# Fitting a nanobody to a betaproteobacterial protein

The target is a transmembrane protein from Betaproteobacteria, possibly a single domain of it: MPSTHLLDTIALPAGMIWQDEFDWSPAVSAQDYSVTGALIIDAGLRQAGRPITLSANDTRGWSGMTRTKVQALRALAAVPGATYPLQLADGRSFTVAFRPGDEPITARQLWDRELPPADWPYIVTLRLIEI

The starting binder is a nanobody (VHH): EVQLVESGGGLVEAGGSLRLSCVASGLTSRILAMAWFRQVPGQEREFVSHIYWSNGNTYYADSVKGRFTISRDNAKNAMYLQMNELKPDDTAVYYCAAKVKTDDSPYGFNSEEFWGQGTQVTVSS

Modelled complex:
Amino acid sequence: MPSTHLLDTIALPAGMIWQDEFDWSPAVSAQDYSVTGALIIDAGLRQAGRPITLSANDTRGWSGMTRTKVQALRALAAVPGATYPLQLADGRSFTVAFRPGDEPITARQLWDRELPPADWPYIVTLRLIEI
Amino acid sequence: EVQLVESGGGLVEAGGSLRLSCVASGLTSRILAMAWFRQVPGQEREFVSHIYWSNGNTYYADSVKGRFTISRDNAKNAMYLQMNELKPDDTAVYYCAAKVKTDDSPYGFNSEEFWGQGTQVTVSS
Repeated sequence: MPSTHLLDTIALPAGMIWQDEFDWSPAVSAQDYSVTGALIIDAGLRQAGRPITLSANDTRGWSGMTRTKVQALRALAAVPGATYPLQLADGRSFTVAFRPGDEPITARQLWDRELPPADWPYIVTLRLIEI
Repeated sequence: EVQLVESGGGLVEAGGSLRLSCVASGLTSRILAMAWFRQVPGQEREFVSHIYWSNGNTYYADSVKGRFTISRDNAKNAMYLQMNELKPDDTAVYYCAAKVKTDDSPYGFNSEEFWGQGTQVTVSS
């Protein structure tokens, strides 16, 4: 059993949680009304694009997130069109990209300081999307 | 609100030991991490050590590794810094800090820092 999540080669704390795991449905529907007022529901299945937002709610989710790891994550996010393997700590595997259009990585220092060293702790949220 | 009170500072000879304490009161259930910083007048505040509150994991500045030990007592809402093999360069005002979660969201968080008033440590040669 993996003790961390793994994005490409970068280990992430297992305590980072999949914030939106249950917020997405492959089934989509649209509502409309007929000319007689009856409710019409059309339904279908999404083919891709499931969001995977990994975030922390306590120190288990951000212990071990260093400045060096944040820089490595930003380097992955900077590659246009790239996809990466993601293995969650529970064993599930996905192919992901960093989520387009928003800030895919939010990172701030645990304690603010000038010139933080390479091992300085950060609080990180990753916004990924399943491909 | 969290209030922090440091104690345990004083004068000690080089090579000696001191144990600092920091007791937290107020909304202590929201504490995420606590830390020790130190400051010499006219210089920037220097990080010493921190401890993650939920799992107890620790981190030390290179200048104190092997000599200082941070610990906690959740029942007393207290953090300690055991300082051994003290050097004159360790002379400073030592501050306790707490990072406290300010919202109820289970995902990500807003936080604030709270600081004590400091305790003087003086190491004579």

The site combines target loops, which carry Thr59, Trp62, Trp111 and Trp120, with neighbouring strands. At the start, target Trp111 is surrounded by side chains from the binder's framework and its three binding loops, CDR1, CDR2 and CDR3. Residues are numbered sequentially along each chain, not by an antibody scheme.

Every structure here, and every gain, loss or tie, is computed rather than measured. Each round makes its swaps on the incumbent, the best design so far, and the outcome belongs to those swaps together.

## Around the target's tryptophans

Should N55I with Y59H be a priority to make? Both lie in CDR2, where Asn55 grazes target Thr59 and Ser63, while Tyr59 hydrogen-bonds to target Asp119 and lies against it and Trp120.

There is no particular reason to favor it: predicted binding is about the same, and the incumbent stays. Ile55 reaches target Arg60, and His59 only brushes target Asp119. Either the smaller ring is an adequate substitute or gains elsewhere offset it.

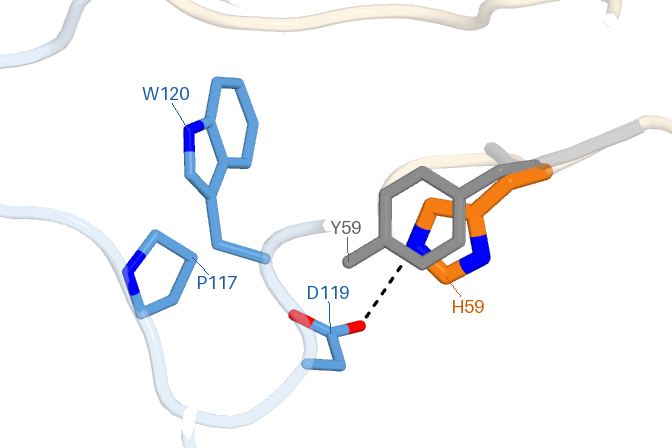
Y59H beside target Pro117, Asp119 and Trp120, with the old side chain gray, the new one orange and the target's residues blue. Only one of the repeated predictions is pictured each time, with dashes for its possible hydrogen bonds; the text counts only contacts that most of the models share.

Does A35Y with Y59W improve recognition of the target? Ala35 in CDR1 sits against target Trp111, and binder Tyr59 against target Asp119 and Trp120.

No, predicted recognition worsens greatly. The variant cannot be placed reliably, so no contacts explain the loss. Both swaps add bulk, which may crowd the interface.

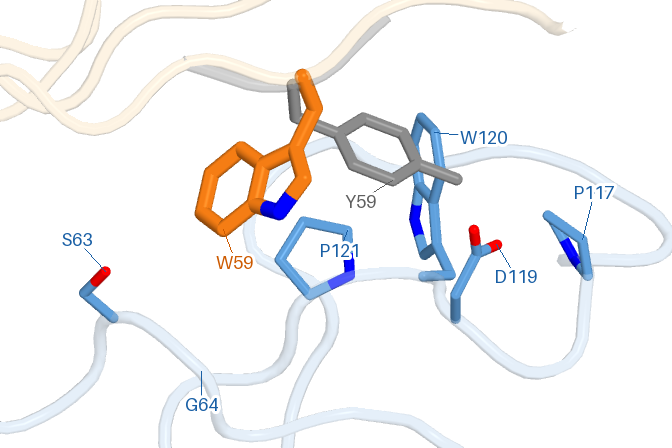
Y59W laid onto the earlier design's pose, near target Ser63, Asp119, Trp120 and Pro121.

What do L32I and A33V do to affinity? In CDR1, Leu32 rests on target Trp62, and Ala33 scarcely reaches target Leu110 and Trp111.

They raise predicted affinity, and both are carried forward. Ile32 keeps target Trp62 and adds Thr59, while Val33 settles against target Trp111. Side chains that branch close to the backbone probably fill this space more snugly.

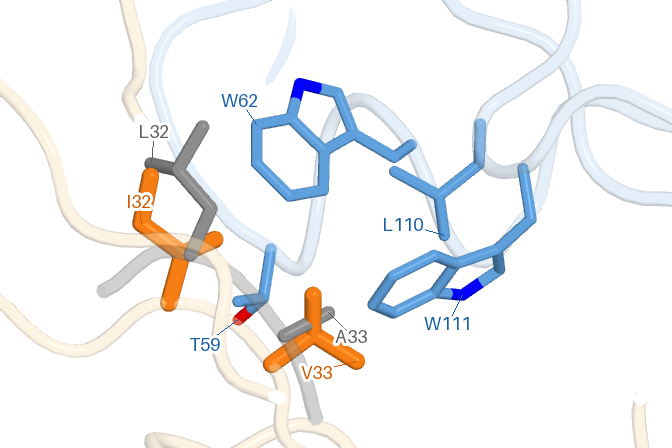
L32I and A33V with target Thr59, Trp62, Leu110 and Trp111.

Consider K99M with E113V in CDR3, where Lys99 lies along target Leu110 and Trp111, and Glu113 also meets that tryptophan. Does the pair raise, lower or preserve binding?

It lowers predicted binding sharply, leaving no trustworthy pose to inspect. Charged side chains can pack through their carbon stems while their tips stay in water, an arrangement that hydrophobic replacements may upset.

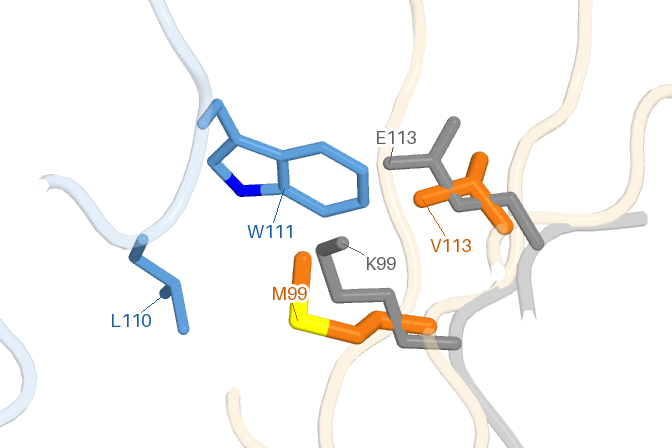
K99M and E113V with target Leu110 and Trp111.

Is the Y52D and K99L variant a stronger binder than the incumbent, or a weaker one? Tyr52 in CDR2 spans target Thr59, Trp62, Ser63 and Leu110, and binder Lys99 touches target Leu110 and Trp111.

It is predicted to be weaker. Leu99 retains the lysine's partners, but Asp52 keeps only target Trp62, and binder Ser54 loses its hydrogen bond to target Thr59. A new salt bridge from binder Lys101 to target Asp58 apparently cannot replace the broad aromatic contact.

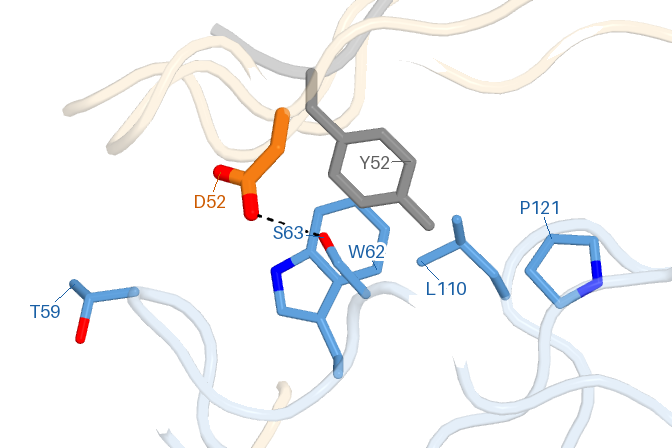
Y52D among target Thr59, Trp62, Ser63 and Leu110.

## The target's Ala56–Ser63 loop and nearby strands

Are S29D, K101L and Y107D likely to reinforce the interaction? Ser29 in CDR1 and Lys101 in CDR3 have no stable partner. Tyr107, also in CDR3, leans on target Ile17 and Gln19 and hydrogen-bonds to the latter's backbone.

Yes, the modelled interaction is reinforced, and this becomes the incumbent. Leu101 covers target Asp58, Thr59 and Trp62, and Asp107 forms a backbone hydrogen bond with target Thr125. Binder Phe109 trades target Trp62 for Thr106. Since Asp29 makes no lasting contact, the rearranged CDR3 is the likelier source of the gain.

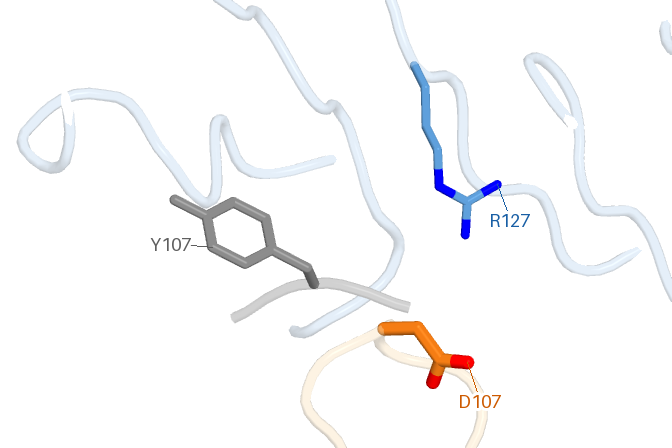
Y107D near target Arg127, with the old binder laid onto the new pose.

Does N55L with S111N deserve priority? Binder Asn55 now hydrogen-bonds to target Ser63, and Ser111 in CDR3 touches target Trp62.

No, move it down the queue, because predicted binding falls. Leu55 meets target Arg60 and Asn111 stays on target Trp62, but binder Leu101 loses that tryptophan. Giving up the hydrogen bond may contribute, as Asn55 had none to lose when N55I was tried.

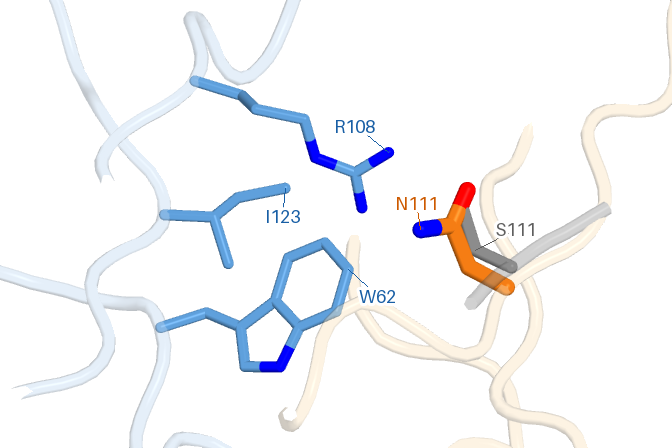
S111N with target Trp62, Arg108 and Ile123.

Do F109G and E113D, both in CDR3, confer better recognition? Phe109 lies across target Thr106, Arg108 and Ile123 through Thr125, with a backbone hydrogen bond to that arginine. Binder Glu113 rests on target Trp111.

Yes, predicted recognition improves, and both swaps join the incumbent. Gly109 hydrogen-bonds to target Ala56, backbone to backbone, while Asp113 only skims target Trp111. Binder Asp107 gains a salt bridge with target Arg127, and binder Asp104 meets target Asn57. Removing the ring plausibly lets CDR3 settle where these polar contacts outweigh the lost packing.

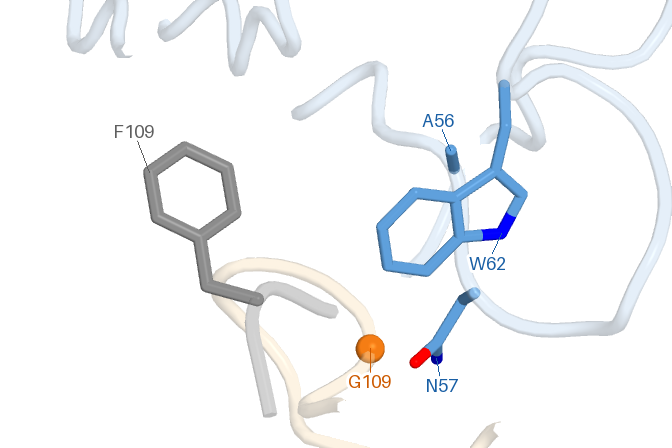
F109G near target Ala56, Asn57 and Trp62, with the old binder laid onto the new pose.

What happens to affinity with L101Q, D104E and G108T? Within CDR3, Leu101 covers target Asp58 and Thr59, Asp104 meets target Asn57, and Gly108 lightly touches target Ser55 through Asn57.

Computed affinity drops steeply. Gln101 hardly reaches target Thr59, and the other new residues find no regular partner. The bonds to target Ala56, Thr125 and Arg127 also vanish, suggesting that the whole loop has been unseated.

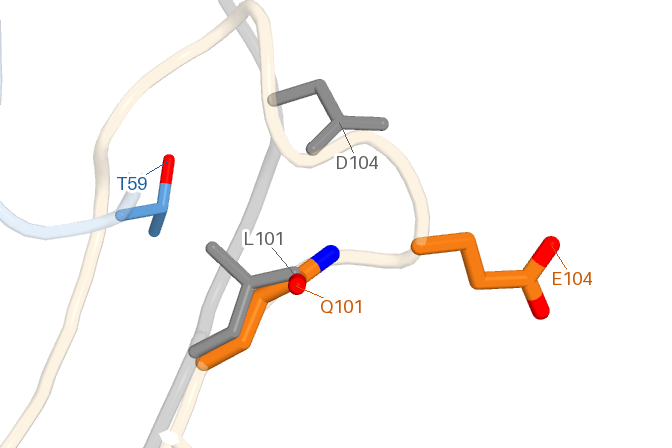
L101Q and D104E near target Thr59, with the old binder laid onto the new pose.

Take I31F, S54M and D107E. Ile31 in CDR1 grazes target Thr59, Ser54 in CDR2 grazes target Thr59 and Arg60, and binder Asp107 bonds to target Thr125 and Arg127. Does binding rise, fall or hold?

It is predicted to fall. Phe31 and Met54 remain marginal contacts, while Glu107 loses both bonds and just brushes target Ser55 and Thr125. Glutamate keeps the charge, so its extra length may be the problem.

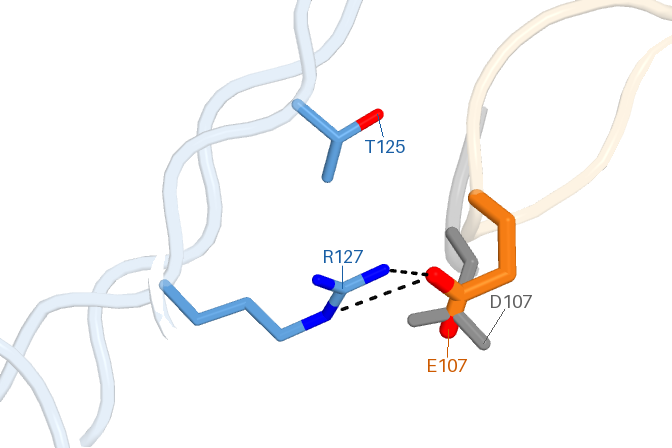
D107E with target Thr125 and Arg127.

## The Asp119–Pro121 patch on the target

Which better describes the I32Y, Y59Q and G109V variant, stronger or weaker than the incumbent? Binder Ile32 touches target Thr59 and Trp62, binder Tyr59 holds target Asp119 and Trp120, and binder Gly109 bonds to target Ala56.

The prediction is far weaker, and the pose shifts. Tyr32 moves onto target Asp58 and Thr59, Gln59 only skims target Asp119 and Pro121, and Val109 exchanges the backbone bond for contact with target Arg108. Any of these changes could contribute.

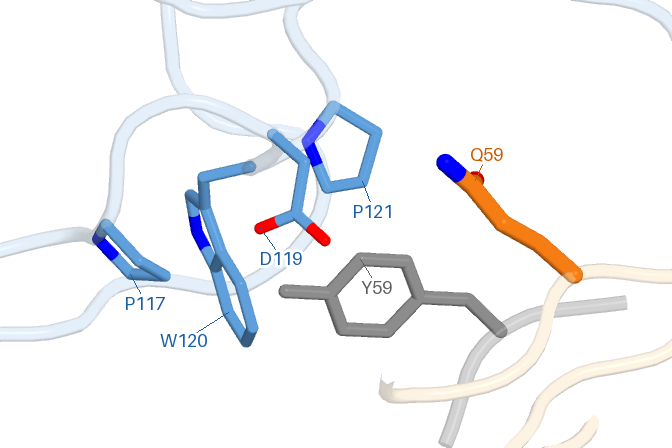
Y59Q with target Pro117, Asp119, Trp120 and Pro121.

Is the interaction likely to be reinforced by I31L with Y59I? Binder Ile31 is just within reach of target Thr59, while Tyr59 supplies the binder's ring and hydrogen bond at target Asp119.

No, it is expected to be badly undermined. Leu31 stays peripheral, and Ile59 contacts target Pro121 in place of Asp119 and Trp120. Hydrophobicity alone seems a poor substitute for a flat ring.

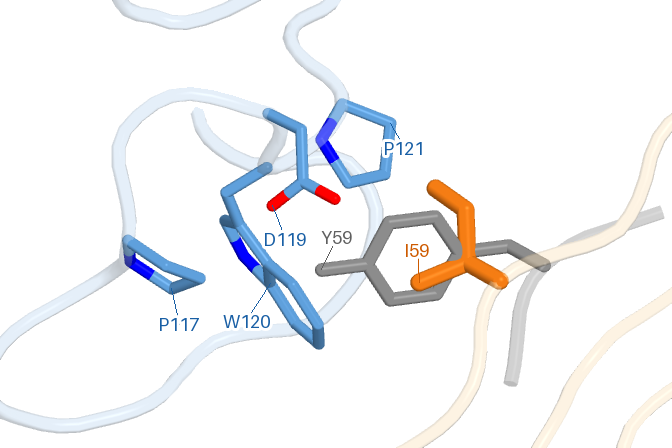
Y59I with target Pro117, Asp119, Trp120 and Pro121.

## CDR3 and its neighbouring loops

Should S105H with D113L be prioritized? In CDR3, Ser105 makes a backbone hydrogen bond with target Asn57, and Asp113 has only a glancing contact with target Trp111.

No, predicted binding falls a long way. His105 has no settled partner, and Leu113 adds no packing. Binder Lys99 leaves target Leu110 and ends up near the like-charged target Arg108. The acid at binder position 113 may help position that lysine, though this round cannot isolate the effect.

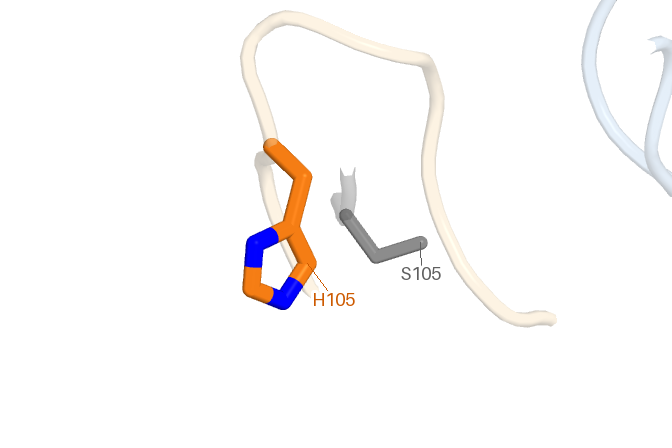
S105H with the old binder laid onto the new pose and no target residue close enough to draw.

Does restoring two starting residues, through I32L and D107Y, improve recognition? Binder Ile32 rests on target Thr59 and Trp62, and binder Asp107 bonds to target Thr125 and Arg127.

No, modelled recognition is much worse. Leu32 touches target Asp58 and Trp62, and Tyr107 returns to target Ile17 and Gln19. Binder Tyr52 also loses its hydrogen bond to the backbone of target Trp62. The restored packing probably cannot repay the lost polar bonds.

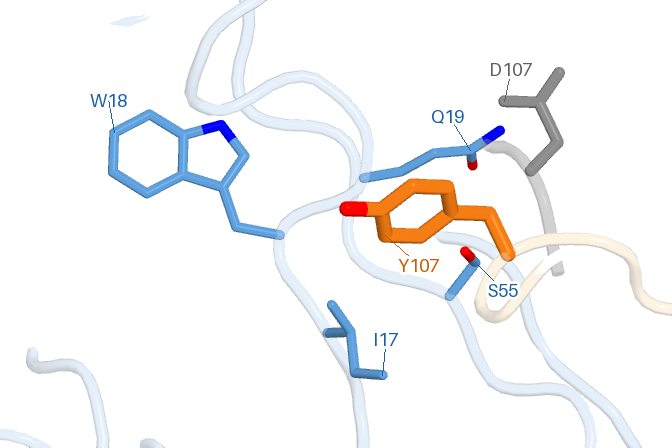
D107Y near target Ile17, Trp18, Gln19 and Ser55, with the old binder laid onto the new pose.

What do Y59R and L101M do to affinity? Binder Tyr59 engages target Asp119 and Trp120, and binder Leu101 covers target Asp58 and Thr59.

They lower predicted affinity greatly. Yet Arg59 keeps both partners, forming a salt bridge with target Asp119 and a hydrogen bond to its backbone, while Met101 lies on target Asn57 and Asp58. These contacts do not explain so large a loss.

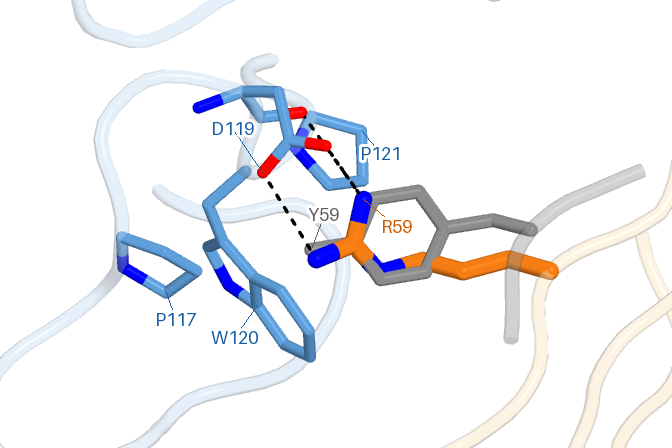
Y59R with target Pro117, Asp119, Trp120 and Pro121.

Consider I32L with G109F, where binder Ile32 touches target Thr59 and Trp62, and binder Gly109 pairs with the backbone of target Ala56. Is binding raised, lowered or preserved?

Computed binding is much lower. Leu32 keeps the same partners, and Phe109 presses on target Ala56 and Ile123 without the backbone bond. Binder Asp107 loses target Thr125 and Arg127, so the ring probably displaces this stretch of CDR3.

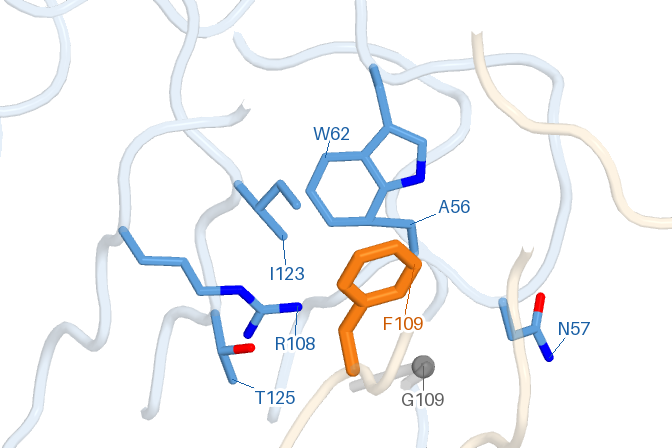
G109F among target Ala56, Trp62, Arg108, Ile123 and Thr125.

Would Y52M with G109Y give a stronger binder or a weaker one? Binder Tyr52 contacts target Trp62, Ser63 and Leu110 and hydrogen-bonds to the tryptophan's backbone, while binder Gly109 bonds to target Ala56.

A far weaker one is predicted. Met52 retains only packing against target Trp62, and Tyr109 turns to target Arg108. Binder Asp107 again loses both bonds, consistent with a bulky residue at 109 disturbing its neighbours.

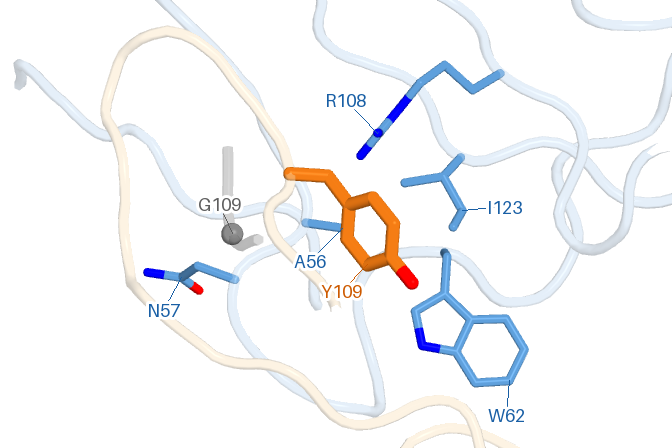
G109Y among target Ala56, Asn57, Trp62, Arg108 and Ile123.

## The whole interface

The best design carries S29D, L32I, A33V, K101L, Y107D, F109G and E113D. It is predicted to bind far better than the start, with a confidently modelled interface.

Its sequence is: EVQLVESGGGLVEAGGSLRLSCVASGLTDRIIVMAWFRQVPGQEREFVSHIYWSNGNTYYADSVKGRFTISRDNAKNAMYLQMNELKPDDTAVYYCAAKVLTDDSPDGGNSEDFWGQGTQVTVSS

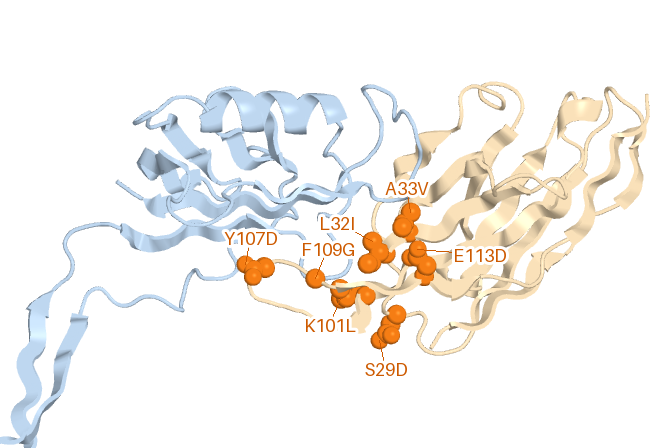
The final complex, with the target pale blue, the binder pale orange and the side chains that differ from the start as orange spheres.

The predictions favor a close-fitting cradle for target Trp111, built from binder Val33, Ala35, Phe37, Phe47, His50, Ala97 and Lys99. Along target Asp58 to Ser63, they favor branched hydrophobic side chains, binder Ile32 and Leu101, together with the ring of binder Tyr52. Target Asp119 and Trp120 appear to want a modest aromatic ring at binder position 59, where histidine is the only replacement for tyrosine tried without an overall loss.

In CDR3, the predictions favor glycine at 109, bonded to the backbone of target Ala56, and a short acid at 107 facing target Thr125 and Arg127. They disfavor designs with bulk at binder positions 35 or 109, hydrophobic replacements at 99 or 113, no ring at 52 or 59, or a longer side chain at 107. Each preference is inferred from swaps made in combination.